Our target is a bacterial protein containing a DUF3761 domain. The site combines an extended stretch near its N-terminus with short strands and their neighbouring loops, and our binder is a nanobody.

Here is the target: MSVAAQTPAAQPVAKQGACPSGYHSSGNYCTPSSANARFALPHVGSCPSGYHTSGAYCLASSGGAKAAIVKSGSCPSGYHTSGAYCLRN

And here is the starting binder: EVQLQASGGGLVQAGGSLRLSCAASRSLFSFIANGWYRQAPGKQRELVASIVSDGETAYPDSVKGRFAISRDNAENTVYLQMNSLKPEDTAVYYCNTLTKRGRQFWGQGTQVTVSS

Co-folded model of the target and the binder:
């Protein structure tokens, strides 16, 4: 029995121009408004594994994306460095 | 580390209302966003309400006009008022917080069941 890949839940992301597909502009944020919204990160370097570039964002690809945050100093417990990002172990 | 305690779920008839609460272990000023999500069996967890640090709220079309998120900074508590409930709203509801580093923390789920 395959375990379905669990993508992080889409949530507000700081707006960097046009919002990703499935999001609406809401002040200085892009907020998910569609069931098709994918978890998004600001594009600040090469997107981490499981993500693809889309405009000014890295979007979780179908299957396999793990939670990620933009790296600022050391990565939190349970994460490892992946370029400009911390990626969930 | 952030701890979140969600409560207020239950069984309600269609057309009814419920109010969910989410108490945080830290000041709400330490977060850039708070949200409520729901997950029905066999479905992905989906956002149903968000409030960002400047106070702006957002909702998907499926709940817009029926759900309202709010917060009480003095009590470190985020609320979800759910009105005009439909059987399709049946799910486990989770609160979460988004820290300034972009990290998500989740509360335990609270079951909401809407009967016809």
């Amino acid at each position: 029995m395959s375990v379905a890949a669990q993508t992080p839940a889409a949530q507000p992301v700081a707006k960097q121009g046009a919002c990703p597909s499935g999001y609406h502009s809401s002040g200085n944020y892009c907020t998910p408004s569609s069931a098709n919204a994918r978890f998004a990160l600001p594009h600040v370097g090469s997107c981490p594994s499981g993500y693809h570039t889309s405009g000014a964002y890295c979007l979780a690809s179908s299957g396999g994306a793990k939670a990620a945050i933009v790296k600022s100093g050391s990565c939190p417990s349970g994460y490892h460095t992946s370029g400009a990002y911390c990626l969930r172990n | 580390e952030v701890q979140l305690q969600a409560s207020g779920g239950g069984l309600v008839q269609a057309g009814g209302s419920l109010r969910l609460s989410c108490a945080a272990s830290r000041s709400l000023f330490s977060f850039i966003a708070n949200g409520w999500y729901r997950q029905a069996p066999g479905k992905q967890r989906e956002l149903v309400a968000s409030i960002v640090s400047d106070g702006e709220t957002a909702y998907p079309d499926s709940v817009k006009g029926r759900f309202a998120i709010s917060r009480d900074n003095a009590e470190n508590t985020v609320y979800l008022q759910m009105n005009s409930l439909k059987p399709e709203d049946t799910a486990v509801y989770y609160c979460n917080t988004l820290t300034k580093r972009g990290r998500q923390f989740w509360g335990q789920g609270t079951q909401v069941t809407v009967s016809s």

Every structure and outcome we discuss is computed, and none is measured. Numbering runs sequentially along each chain rather than by an antibody scheme. Each round mutates the template, meaning the best binder so far.

## Round 1

Probably, E56→R + R101→G leaves the modelled binder holding the target less tightly. In the template, E56 hydrogen-bonds to the backbone of target G27, and R101 to that of target S72 and S74. The variant cannot be placed reliably, so losing those bonds is only a possible explanation.

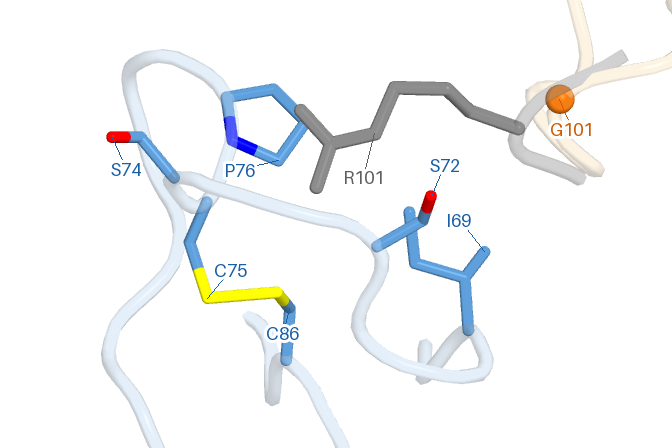
R101→G near target S72, S74 and P76, with the old side chain gray, the new orange and target residues blue. Throughout, dashed lines are the polar contacts of just the one model drawn; the text counts only contacts that most of the models share.

## Round 2

The predicted consequence of I32→E + G102→S is roughly preserved binding. E32 gains a hydrogen bond to target Y29, and the backbone of S102 gains one to target Q11. Meanwhile, binder R101 trades target S72, S74 and P76 for V70. Gains and losses may cancel, and we keep the template.

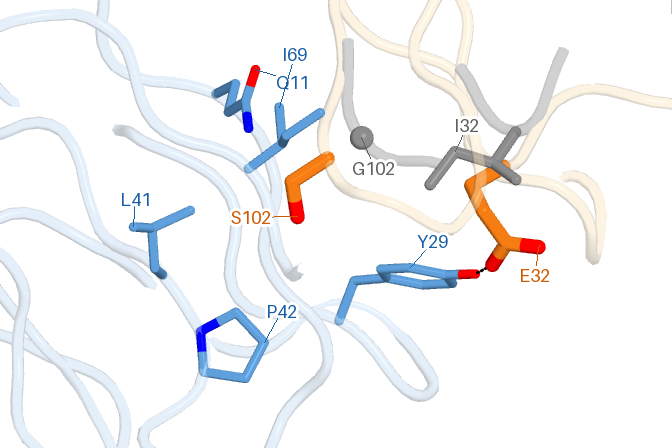
I32→E + G102→S near target Q11, Y29 and I69.

## Round 3

Seemingly, the A58→L variant has lower predicted affinity than the template. This CDR2 alanine rests against target T31. Leucine may be too large there, though we have no dependable structure to confirm it.

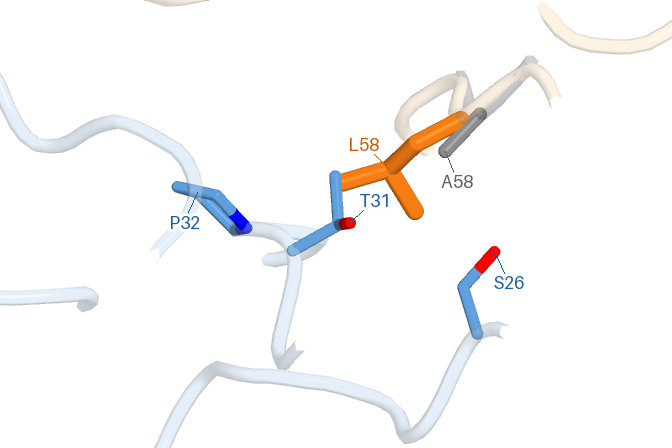
A58→L, overlaid on the template's pose, near target S26, T31 and P32.

## Round 4

G102→Y is a large gain for predicted binding. Glycine in CDR3 only grazes target Q11 and I69. Tyrosine lies against target V13, L41 and P42 and hydrogen-bonds to the backbone of A14. Nearby, binder R101 shifts to pair backbones with target V70.

A ring that covers a nonpolar patch while offering a polar tip plausibly explains the gain. This becomes our template.

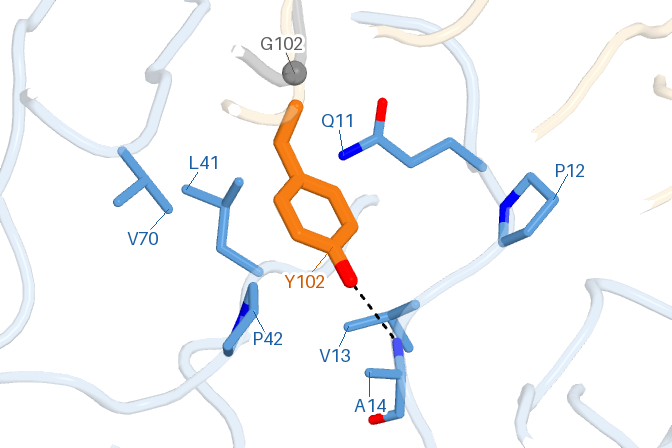
G102→Y near target V13, A14, L41 and P42.

## Round 5

Carrying R101→K + Y102→T, the modelled complex appears far less stable than the template's. Lysine keeps the charge, but threonine is probably too short to span target V13, L41 and P42. With no convincing pose, that remains an inference.

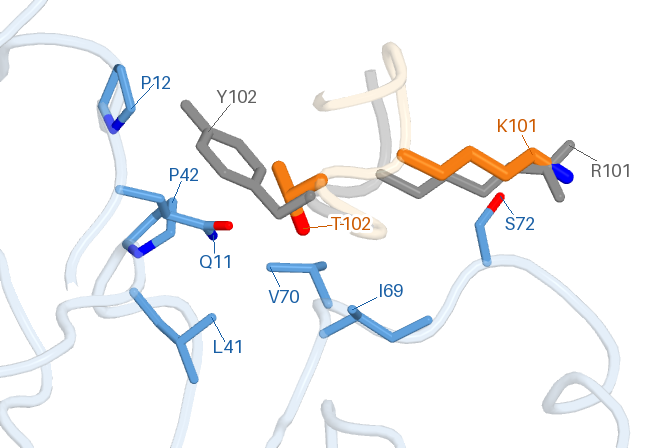
R101→K + Y102→T near target L41, P42 and V70.

## Round 6

I32→V + R103→Y seems to diminish predicted affinity sharply. The shorter valine nearly lets go of target Y29, and binder A33 loses target P12. Y103 keeps arginine's contacts with target I69 and P76 and adds Y79. These modest changes hardly explain so large a drop.

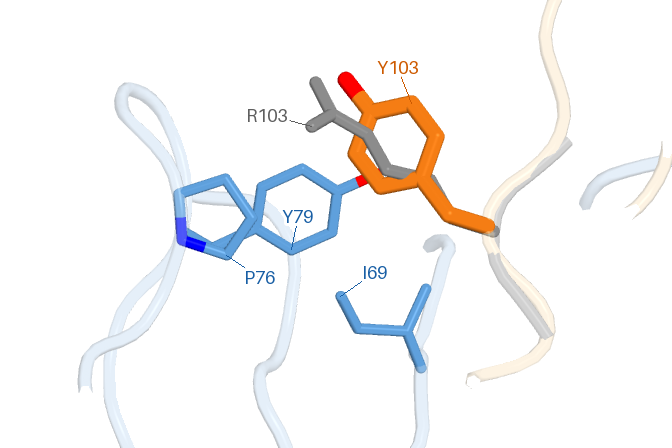
R103→Y near target I69, P76 and Y79.

## Round 7

We expect R101→Y + Y102→D to leave the binder gripping far less tightly. No reliable arrangement emerges. Aspartate would bring a charge to the nonpolar patch that tyrosine covers, and a ring at 101 evidently does not rescue the pair.

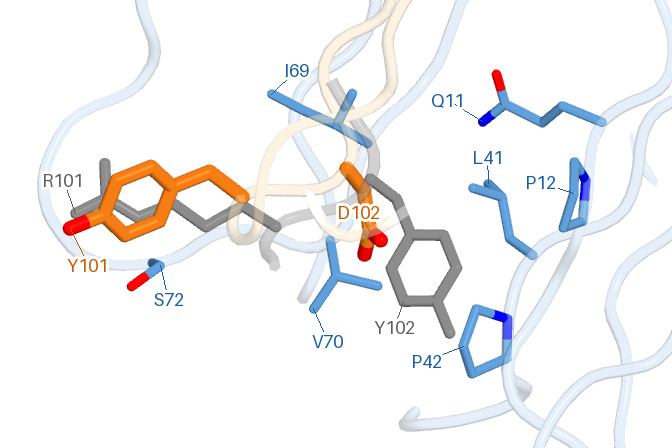
R101→Y + Y102→D near target L41, P42 and V70.

## Round 8

The computed consequence of S50→E + R101→H is greatly weakened binding, with the binder's placement uncertain. Serine just brushes target P12 and T31, where glutamate might bury a charge. Histidine might also disturb the contacts R101 makes with target V70 and S72.

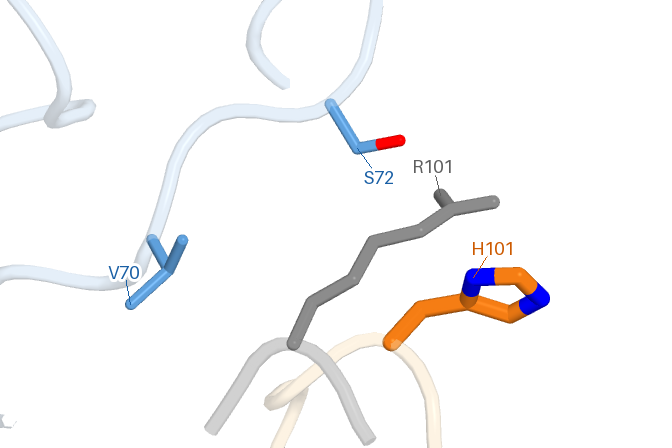
R101→H, overlaid on the template's pose, near target V70 and S72.

## Round 9

For V52→K + L98→F, predicted affinity is seemingly far below the template's. V52 normally meets target Y29, and L98 meets target Q11 and P12. Added charge or bulk could spoil that fit, but the variant gives no trustworthy pose to check.

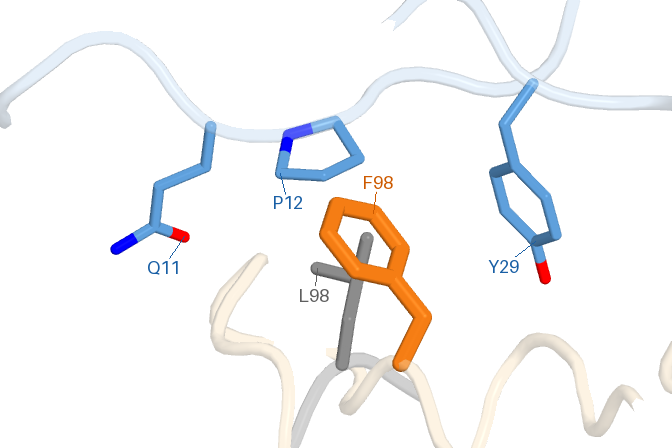
L98→F near target Q11, P12 and Y29.

## Round 10

L98→T + Y102→R is a heavy loss for predicted binding. Its geometry is unresolved, but both mutations put more polar side chains where the template covers target Q11, P12 and V13, probably sacrificing nonpolar contact.

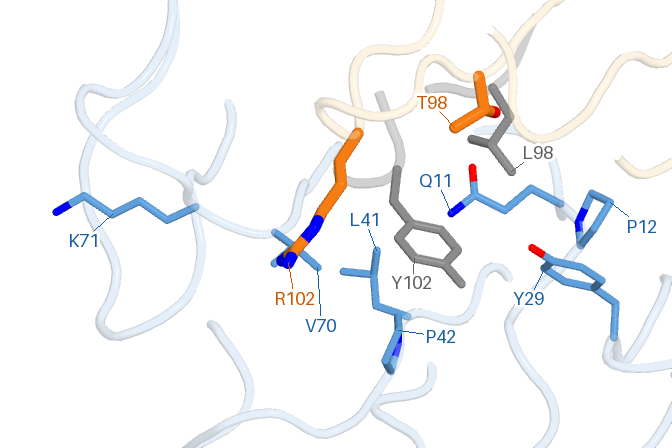
L98→T + Y102→R, overlaid on the template's pose, near target Q11, P12 and L41.

## Round 11

With S50→Y + Y59→T, the computed complex appears much less stable. Y50 presses against target P12, which serine only skims, while position 59 makes no lasting contact before or after. The contacts don't explain the loss, and we see that touching more need not help.

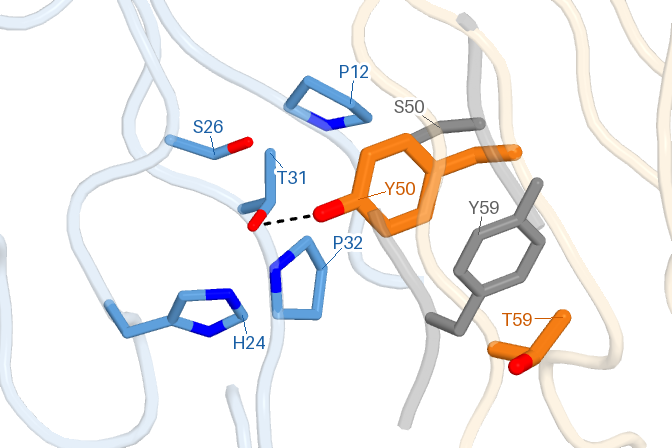
S50→Y + Y59→T near target P12, H24 and T31.

## Round 12

T99→D + R103→L seems to enhance predicted affinity. Leucine keeps target I69 and exchanges P76 for Y79, a reasonable setting for a nonpolar side chain. Neither residue at 99 holds the target, though aspartate could influence the loop's shape or charge. We cannot divide the credit, and both mutations enter the template.

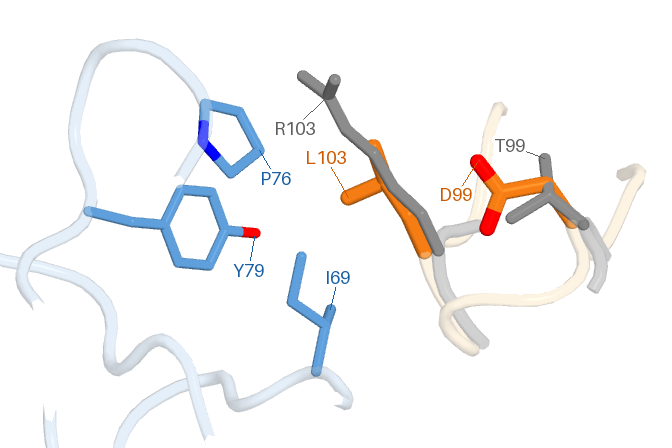
T99→D + R103→L with target I69, P76 and Y79.

## Round 13

Probably, V52→M + L98→I leaves the modelled binder attached more tightly. Methionine keeps target Y29 and reaches P12, while isoleucine keeps target Q11 and gives up P12. Binder E46, L47 and E56 also pick up contacts, suggesting a better fit across the face. We carry both mutations forward.

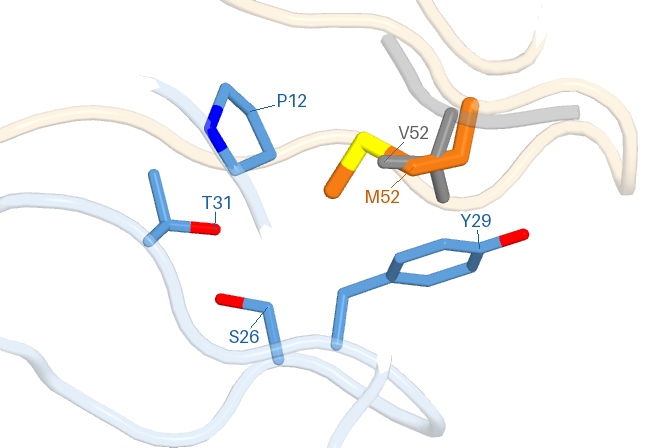
V52→M near target P12 and Y29.

## Round 14

The expected consequence of M52→F + D54→T is essentially preserved binding. Like methionine, phenylalanine touches target P12 and Y29, so either nonpolar shape may serve. Position 54 stays at the margin, and the template stands.

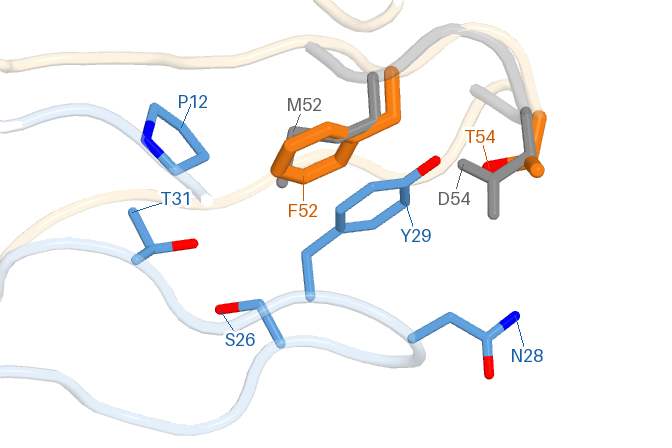
M52→F + D54→T near target P12, N28 and Y29.

## Round 15

Seemingly, the Y59→L + L103→R variant's predicted affinity about matches the template's. Position 59 loses only a glancing contact with target H24, while arginine keeps target I69 and adds P76. This hints that leucine at 103 is not essential, although we retain the template.

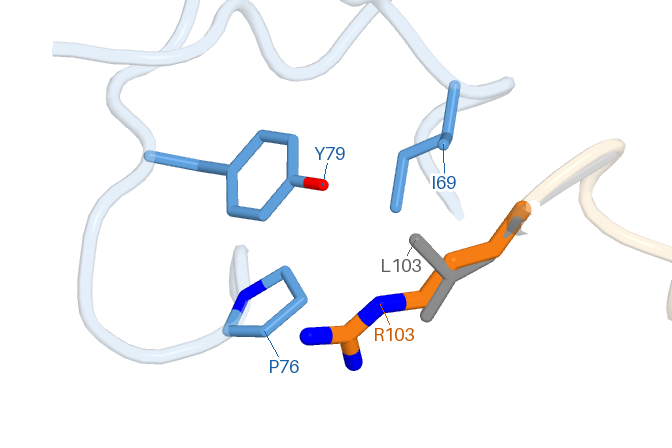
L103→R near target I69, P76 and Y79.

## Round 16

I32→V + I98→K is a large loss for computed binding. Position 32 slips away from target Y29. Lysine keeps target Q11 and adds a hydrogen bond to the backbone of P12, which may not repay the cost of partly burying a charge.

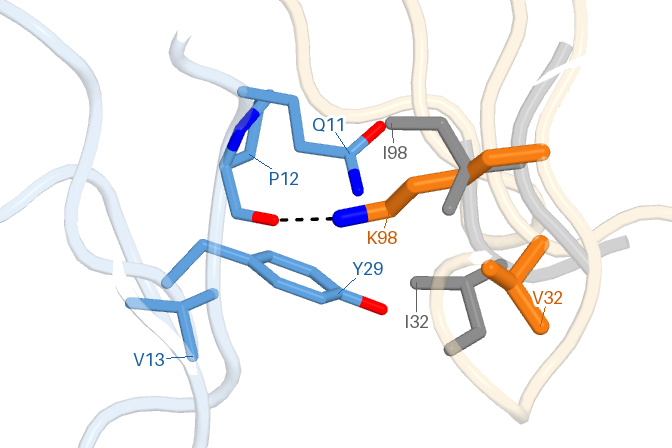
I32→V + I98→K near target Q11, P12 and Y29.

## Round 17

Carrying Y102→A + L103→F, the predicted complex appears far less stable. Alanine makes a backbone hydrogen bond to target Q11 but abandons V13, A14, L41 and P42. Phenylalanine keeps target I69 and adds Y79, so the missing tyrosine is the likelier cause.

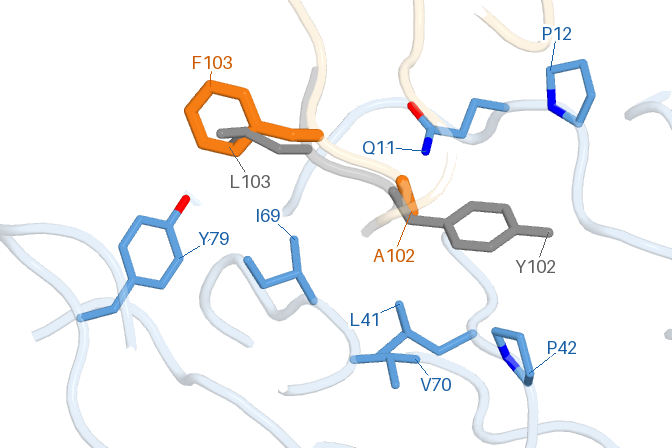
Y102→A + L103→F near target L41, P42, I69 and Y79.

## Round 18

I98→R + R101→T seems to diminish modelled affinity greatly. R98 keeps target Q11 and bonds to the backbone of P12, as lysine does, perhaps with the same charge penalty. T101 preserves the backbone pairing with target V70 but loses I69 and S72. Either mutation could be responsible.

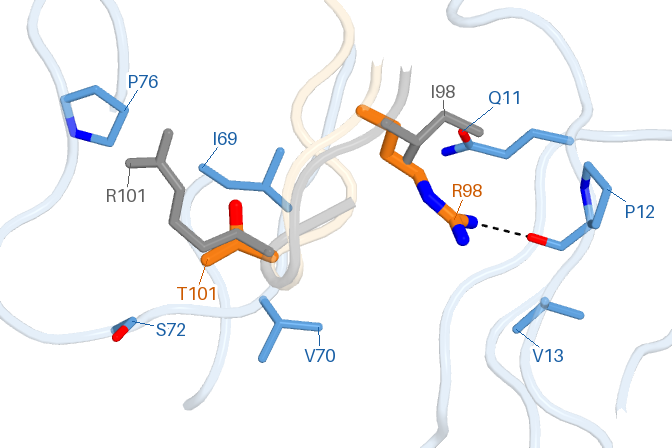
I98→R + R101→T near target Q11, P12, V70 and S72.

## The resulting design

The best design comes from round 13 and carries V52→M + L98→I + T99→D + G102→Y + R103→L. Its predicted binding is far better than the starting binder's, and its interface is modelled with confidence.

Here is its sequence: EVQLQASGGGLVQAGGSLRLSCAASRSLFSFIANGWYRQAPGKQRELVASIMSDGETAYPDSVKGRFAISRDNAENTVYLQMNSLKPEDTAVYYCNTIDKRYLQFWGQGTQVTVSS

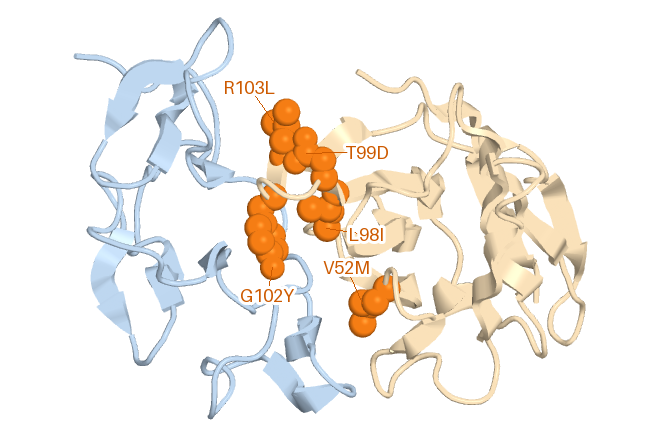
The whole final complex, with the target pale blue, the binder pale orange and side chains that differ from the start as orange spheres.

So what does this target want? Above all, the predictions favor tyrosine at binder position 102, covering target V13, L41 and P42 and bonding to the backbone of A14. It is the only gain we can assign to a single mutation.

Around it, they favor nonpolar side chains: methionine or phenylalanine at 52 against target P12 and Y29, and isoleucine or leucine at 98 against target Q11. Position 103 accepts leucine or arginine beside target I69. Binder R101, paired with target V70, is worth keeping, as is the small A58. Binder Y37, Q104 and W106 hold the target's A9 to Q11 stretch, though no round tests them.

The predictions discourage leucine at 58. They also disfavor variants that replace R101 or Y102, put positive charge at 98, enlarge 50, place a ring at 103 or shorten 32 to valine. Those warnings all come from paired mutations, so the blame on any one position is tentative.